# Editing a minibinder against a PadR family regulator

The binder covers a largely helical surface of a PadR family transcriptional regulator from the Terrabacteria group. Tyrosines, a proline and an exposed glycine form its middle, with charged side chains around the rim.

Target sequence: MADIRKQIKKGLLEIAVLDLLLEDDSYGYVIIQKLKEYSDGIFDLKEGTLYPILYRLEDSKYIESYWKTMNELRSKPRKYYKITNEGRKVFSEILEDYNFITGGLNSILNRRKEGKGV

Starting binder, 65 residues: QSYKFTDETAEELARLQVEEKIEEGEEVGLENVEAMAEEGKDYLSPEDLAKLREALEKYIEKLQQ

In silico complex, binder last:
């Protein structure tokens, strides 16, 4: 049972990360904060969870990274992540698959809630 | 081509994880290495997790000198 919940979150996390990077390039701290804020705390990640995800997405060529010095004069460079064209394509495909699969699941689930036989 | 989670990759992830935690005001010491490695367990193989654990330990030791 716990394994199923983890599997659901795992796939959804990658979709969420790609969506955030579709909006803006970003770095780890900001990604973590946005995931938590936009999901009302559902995706409350630690750094050790996020960076393996980013590594896999970059290894798959769905994102790429670059170093950027912040506007602040004495800030260290931060590793920014950017979605690639391949990442944009795969995001659209995953989102279509997500909607198709969840639509099918909801049809199954809603049969019991519709038990009136309209 | 099949990419492998290298020692160099583990070192980079360890540095990023540790540096971000420190910037957030968390204290990071050797007693935290196991818990920090566990944060990635659902996204790393046991072999890759072991590489990350070792890299975390090495980097934290370096910072404490």
């Amino acid at each position: 049972m716990a394994d199923i919940r983890k599997q659901i979150k795992k796939g959804l996390l990658e979709i969420a990360v790609l969506d955030l990077l579709l909006e803006d390039d970003s770095y780890g701290y900001v990604i973590i904060q946005k995931l938590k804020e936009y999901s009302d705390g559902i995706f409350d990640l630690k750094e050790g969870t996020l960076y393996p995800i980013l590594y896999r997405l970059e290894d798959s060529k769905y994102i790429e990274s670059y170093w950027k010095t912040m506007n602040e004069l004495r800030s260290k460079p931060r590793k920014y992540y950017k979605i690639t064209n391949e990442g944009r394509k795969v995001f659209s495909e995953i989102l279509e698959d997500y909607n198709f699969i969840t639509g099918g699941l909801n049809s199954i689930l809603n049969r019991r809630k519709e038990g009136k036989g309209v | 081509q099949s990419y492998k989670f290298t020692d160099e990759t583990a070192e980079e992830l360890a540095r990023l994880q540790v540096e971000e935690k420190i910037e957030e005001g968390e204290e990071v010491g050797l007693e935290n290495v196991e818990a920090m490695a566990e944060e990635g367990k659902d996204y790393l193989s046991p072999e890759d997790l072991a590489k990350l654990r070792e890299a975390l330990e090495k980097y934290i030791e370096k910072l404490q000198q």

All structures and binding changes here are computed predictions, not measurements. Each variant is built on the best design so far, called the reference, and compared with it. Residues belong to the binder unless marked as the target's.

## p.Glu20Trp + p.Tyr43Gly

Grafting these edits onto the starting design greatly loosens its predicted grip. In the reference, Glu20 in helix 1 hydrogen-bonds to target Tyr51 and pairs with target Arg78, while loop residue Tyr43 rests on target Lys10, Thr49 and Ile53. The variant cannot be placed reliably; tryptophan may crowd one site while glycine empties the other.

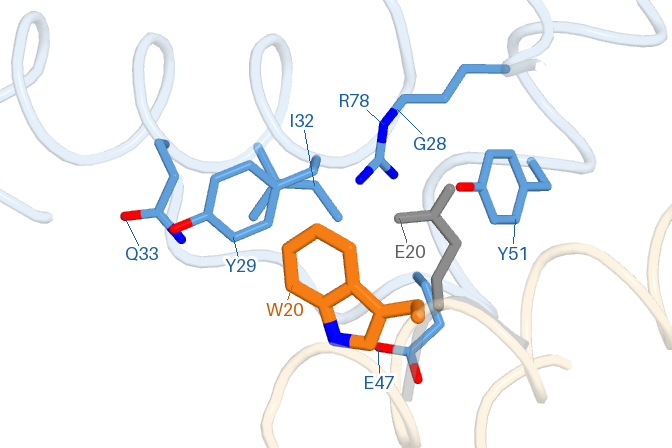
Close-up of p.Glu20Trp near target Tyr51 and Arg78, with the old side chain gray, the new one orange and target residues blue. Here and below, any dashes link polar atoms that lie close in one sampled model; the discussion ignores those that don't recur across predictions.

## p.Glu12Ala + p.Leu16Val

With this pair, predicted binding heads sharply downward. Both positions lie in helix 1, where Glu12 forms a salt bridge with target Lys79 and Leu16 touches target Tyr51. No dependable complex emerges, plausibly because alanine has no charge and valine has less reach.

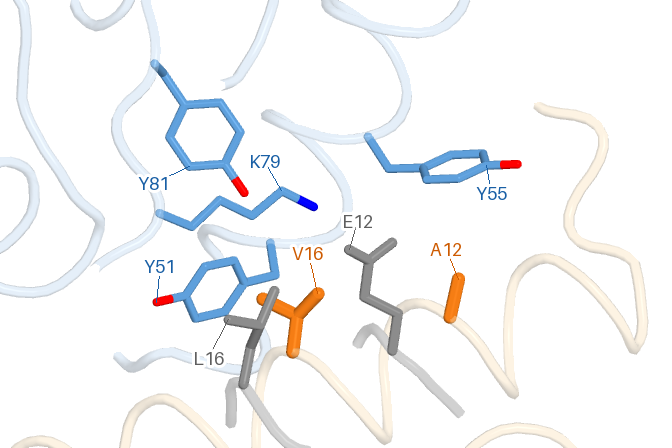
The p.Glu12Ala + p.Leu16Val edits beside target Tyr51 and Lys79.

## p.Tyr3Phe + p.Glu24His

Modelled engagement of the target by this variant intensifies. Loop residue Tyr3 touches only target Asp59, whereas Phe3 also meets target Tyr55 and Arg56. Shedding the hydroxyl may let the ring settle closer, though His24, which keeps the contact with target Tyr29, could also contribute. This variant becomes the reference.

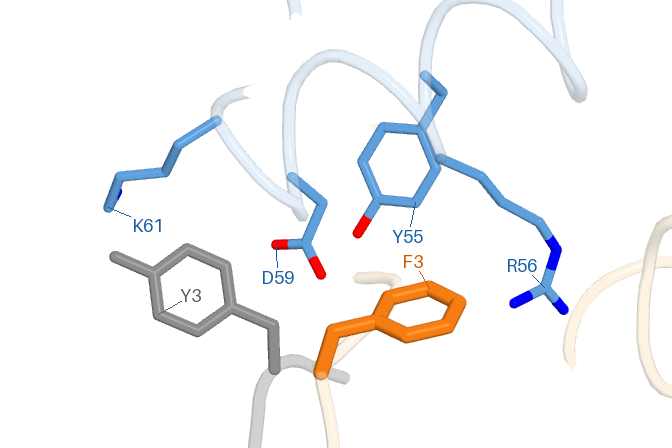
The p.Tyr3Phe edit beside target Tyr55, Arg56 and Asp59.

## p.Phe5Tyr + p.Glu39Asp

Adding these edits to the reference loosens its predicted grip. Loop position 5 still lies against target Tyr55. In helix 2, Asp39 loses glutamate's hydrogen bond to the backbone of target Gly48, probably because it is one carbon shorter. Gly40 also loses its backbone bond there.

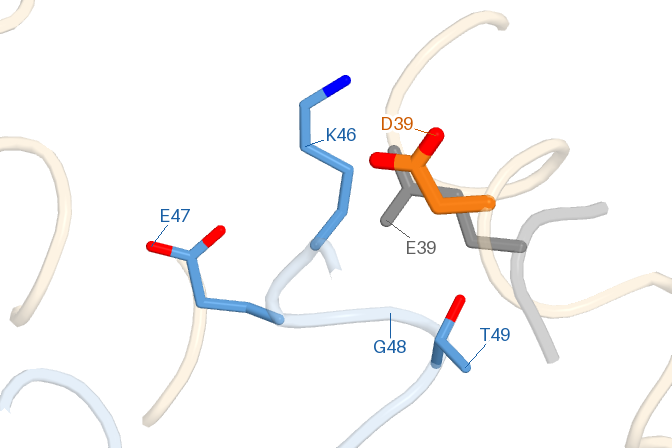
The p.Glu39Asp edit near target Lys46, Gly48 and Thr49.

## p.Thr9Val + p.His24Gln

For this pair, predicted binding moves in no clear direction. In helix 1, Val9 keeps threonine's contact with target Tyr55, and Gln24 keeps histidine's with target Tyr29. Neither the hydroxyl nor the imidazole ring seems essential, and the reference stays.

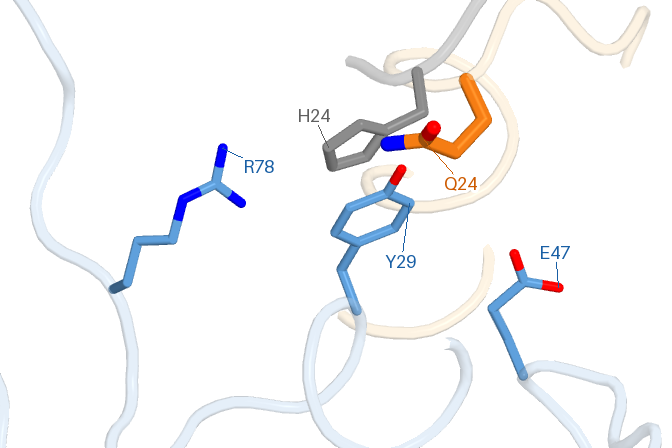
The p.His24Gln edit beside target Tyr29.

## p.Glu23Ser + p.Glu39Ser

Computed engagement by this variant wanes severely. In the reference, Glu23 in helix 1 pairs with target Arg78, and Glu39 bonds to the backbone of target Gly48. Short, neutral serines probably replace neither interaction, although the variant's placement is too uncertain to tell.

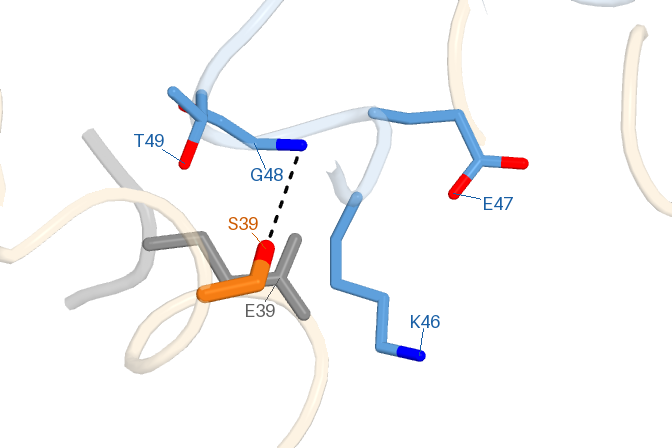
The p.Glu39Ser edit near target Lys46 and Gly48.

## p.Leu16Phe + p.Gln17Arg

Grafting this pair onto the reference greatly weakens its predicted hold. Leu16 normally fits against target Tyr51 and Lys79, and Gln17 against target Glu47, Gly48 and Tyr51. Two larger side chains may overfill this stretch of helix 1, and no trustworthy arrangement results.

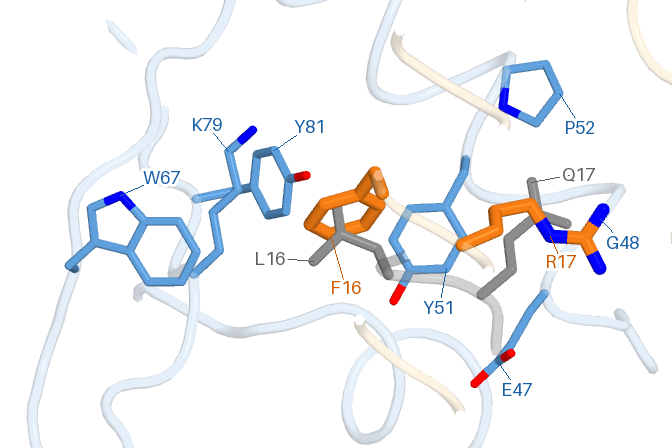
The p.Leu16Phe + p.Gln17Arg edits near target Gly48, Tyr51 and Lys79.

## p.Thr9Ser + p.Glu39Ala

The direction of predicted binding here is downward. Ser9 stays against target Tyr55 and adds a hydrogen bond to it. Ala39 keeps its backbone bond to target Thr49 but gives up the contact with target Lys46 and the bond to target Gly48, losses that may outweigh that gain.

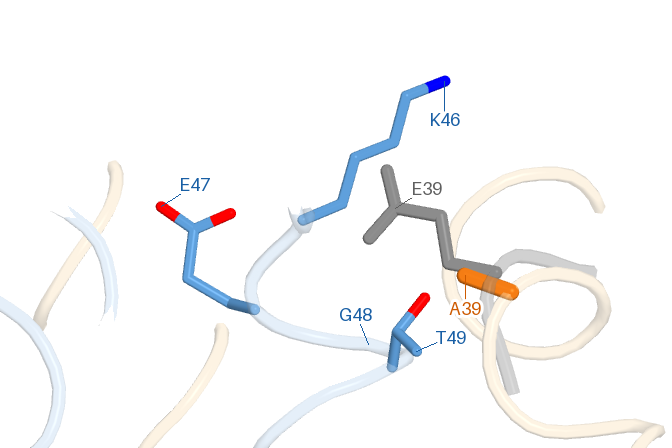
The p.Glu39Ala edit beside target Lys46, Gly48 and Thr49.

## p.Glu20Asp + p.Glu23Phe

Modelled engagement persists essentially unchanged with these edits. Asp20 retains the hydrogen bond to target Tyr51 but not one to the backbone of target Tyr29. Phe23 trades a salt bridge with target Arg78 for packing against it, perhaps an even exchange. Neither edit is kept.

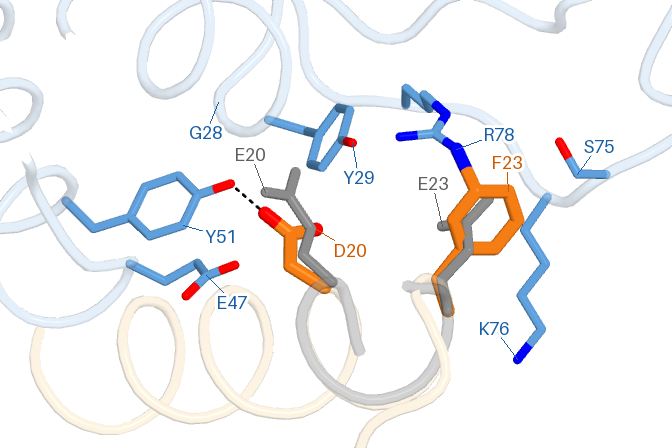
The p.Glu20Asp + p.Glu23Phe edits near target Tyr29, Tyr51 and Arg78.

## p.Gln17Asn + p.Glu39Val

Introducing this pair greatly loosens the predicted grip. Asn17 gains a hydrogen bond to the backbone of target Gly48 but leaves target Glu47. Val39 merely touches target Thr49, and the hydrogen bonds from positions 39 and 40 disappear. Branched valine may fit poorly so near the target's backbone.

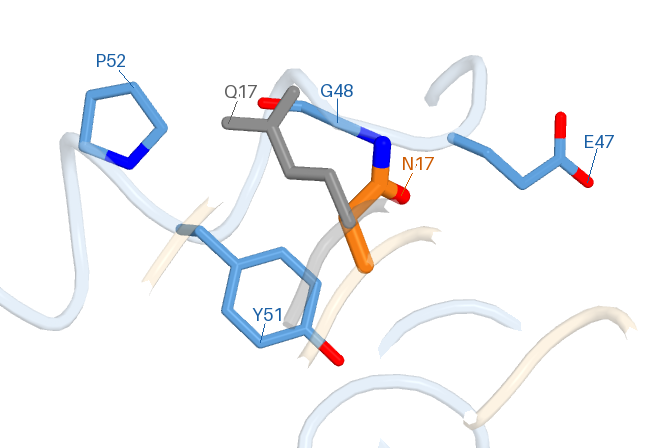
The p.Gln17Asn edit beside target Glu47, Gly48 and Tyr51.

## p.Glu12Phe + p.Tyr43Arg

Expected binding turns steeply downward with these edits, and the complex is poorly defined. Phenylalanine cannot keep Glu12's salt bridge to target Lys79. Arginine replaces Tyr43's ring with a positive charge near target Lys10 and Arg56, which may repel it.

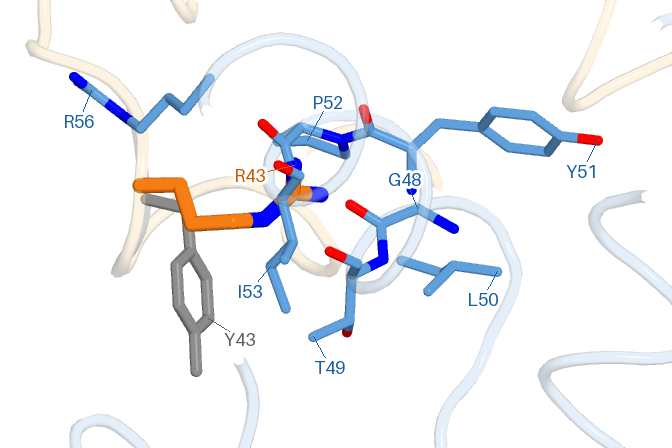
The p.Tyr43Arg edit, laid onto the reference's pose, near target Ile53 and Arg56.

## p.Arg15Phe + p.Glu20Arg

Predicted engagement by this variant wanes. In helix 1, Phe15 lies against target Trp67, which Arg15 only grazes. Arg20, however, loses the hydrogen bonds to target Tyr29 and Tyr51 and sits near target Arg78. Repulsion may outweigh the new aromatic contact.

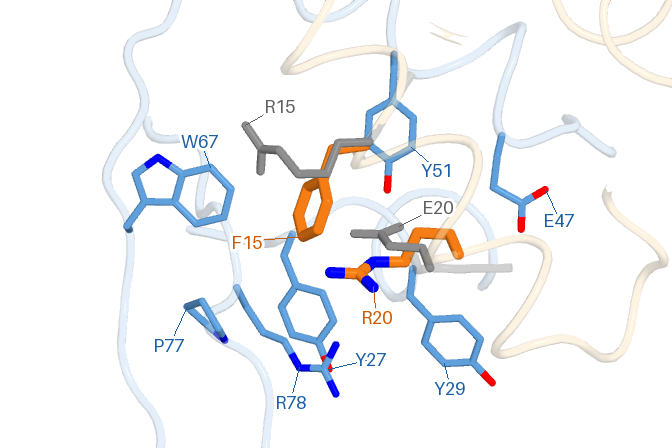
The p.Arg15Phe + p.Glu20Arg edits near target Tyr51, Trp67 and Arg78.

## p.Gly40Arg + p.Tyr43Ala

Placing these edits on the reference greatly weakens its modelled hold. Gly40 in helix 2 normally bonds backbone to backbone with target Gly48, an approach that may leave no room for arginine. Alanine removes the ring that covers target Thr49 and Ile53. Without a reliable structure, both explanations remain tentative.

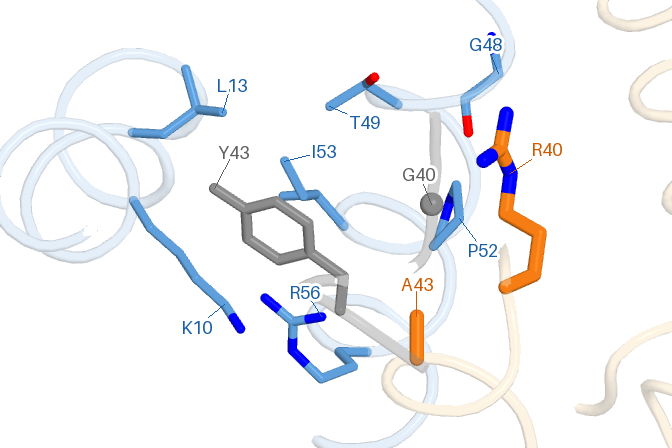
The p.Gly40Arg + p.Tyr43Ala edits near target Gly48, Thr49 and Ile53.

## p.Thr9Arg + p.Tyr43Glu

This pair sends predicted binding upward. Arg9 keeps threonine's contact with target Tyr55 and adds salt bridges to target Glu58 and Asp59. Glu43 touches target Pro52 and Ile53 and, unlike tyrosine, pairs with target Arg56. Matching the rim's charges probably helps, even though Gly40's backbone bond is lost. This variant becomes the reference.

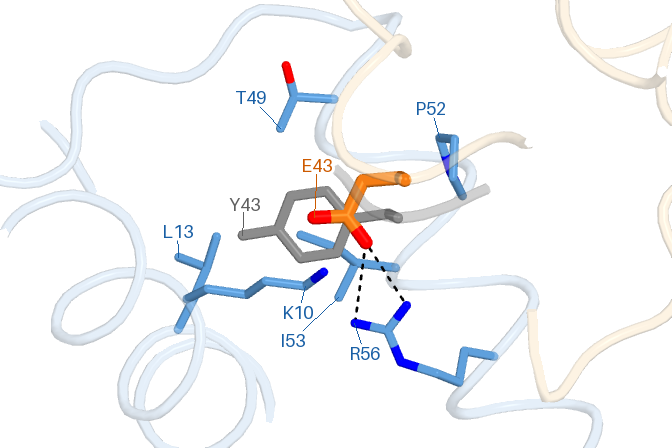
The p.Tyr43Glu edit beside target Lys10, Pro52, Ile53 and Arg56.

## p.Ser2Met + p.Glu20Thr

Computed engagement stays about the same in this variant. Loop position 2 has no lasting target contact before or after. Thr20 leaves target Tyr51 and touches target Tyr29 and Glu47; removing a negative charge near the latter may offset the lost hydrogen bond. The reference stands.

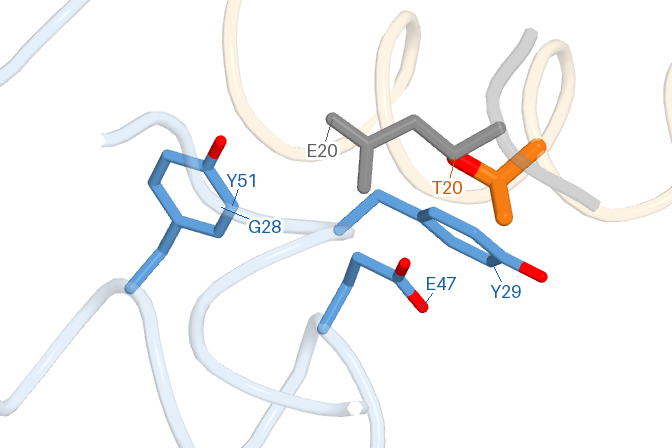
The p.Glu20Thr edit near target Tyr29, Glu47 and Tyr51.

## p.Arg15Tyr + p.Glu20Ser

Grafting these edits onto the reference improves its predicted grip. Where Arg15 has no stable partner, Tyr15 meets target Trp67 and hydrogen-bonds to the backbone of target Pro77. Glu12 and Leu16 also gain contact with that tryptophan. Ser20 leaves target Tyr51 and bonds to target Glu47, replacing a likely repulsion. Either edit may drive the gain, and both are carried forward.

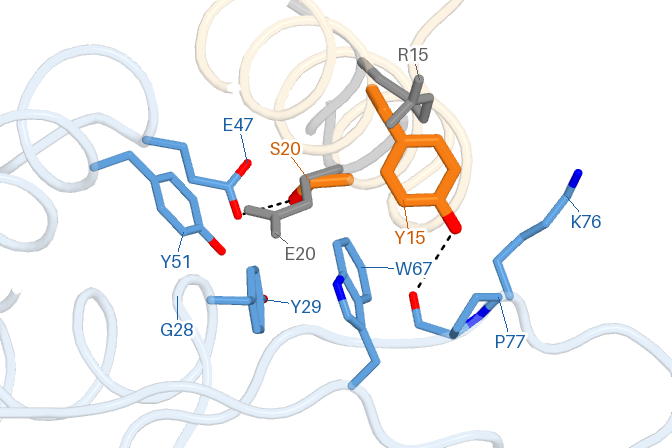
The p.Arg15Tyr + p.Glu20Ser edits near target Glu47, Trp67 and Pro77.

## p.Leu13Arg + p.Leu44Phe

Predicted binding falls sharply with this pair. Leu13 in helix 1 covers target Tyr51 and Pro52, whereas Arg13 shifts from the proline toward target Gly48, and Glu12 loses hold of target Tyr55. Loop position 44 still touches target Pro52. Burying a charge is a plausible cause, though phenylalanine's bulk may contribute.

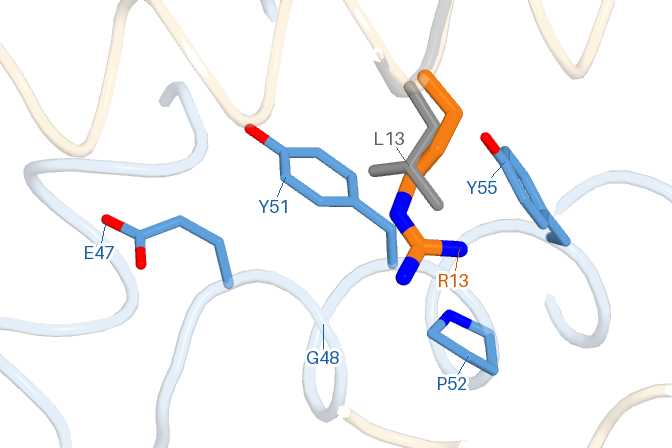
The p.Leu13Arg edit beside target Gly48, Tyr51 and Pro52.

## p.Phe5Tyr + p.Arg9Lys

Modelled engagement by this variant weakens. Both positions still touch target Tyr55, but Lys9 pairs only with target Asp59, and Phe3 loses target Pro52, Tyr55 and Arg56. Arginine's broad tip may span two acids better, although Tyr5 also appears in an earlier setback.

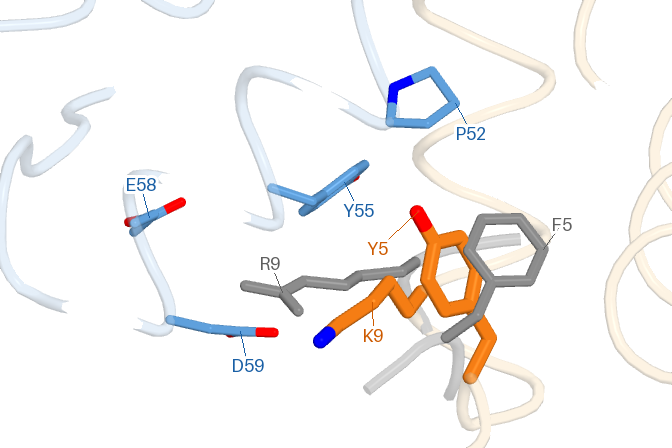
The p.Phe5Tyr + p.Arg9Lys edits near target Tyr55, Glu58 and Asp59.

## The resulting design

The best design carries p.Tyr3Phe + p.Thr9Arg + p.Arg15Tyr + p.Glu20Ser + p.Glu24His + p.Tyr43Glu. Its interface is confidently modelled, and its predicted binding is far better than the starting design's.

Final sequence: QSFKFTDERAEELAYLQVESKIEHGEEVGLENVEAMAEEGKDELSPEDLAKLREALEKYIEKLQQ

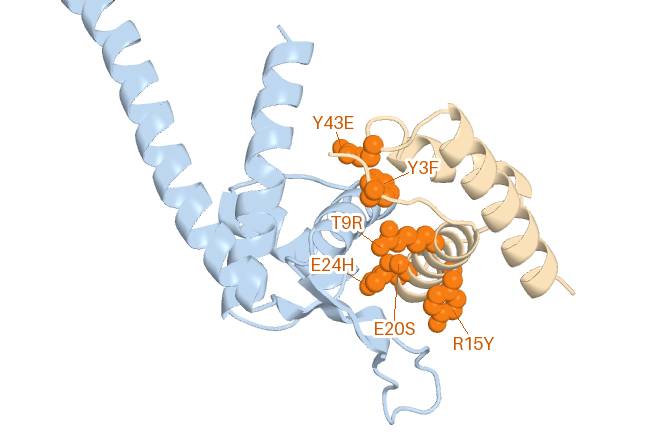
The whole final complex, with the target pale blue, the binder pale orange and side chains that differ from the start as orange spheres.

## What this target wants

Because the edits come in pairs, preferences at single positions are inferences. In the middle, the predictions favor nonpolar Phe3, Phe5, Leu13 and Leu16 over target Tyr51, Pro52 and Tyr55, with Tyr15 extending the contact to target Trp67.

At the rim, they favor complementary charges: Arg9 for target Glu58 and Asp59, Glu12 for target Lys79, and Glu43 for target Lys10 and Arg56. Position 20 suits a small polar side chain, while Gln17 and Glu39 appear worth keeping around target Gly48.

The predictions discourage positive charge at 13, 20 or 43, added bulk at 16, 17, 20 or 40, a shorter side chain at 39, tyrosine at 5, and glycine or alanine at 43.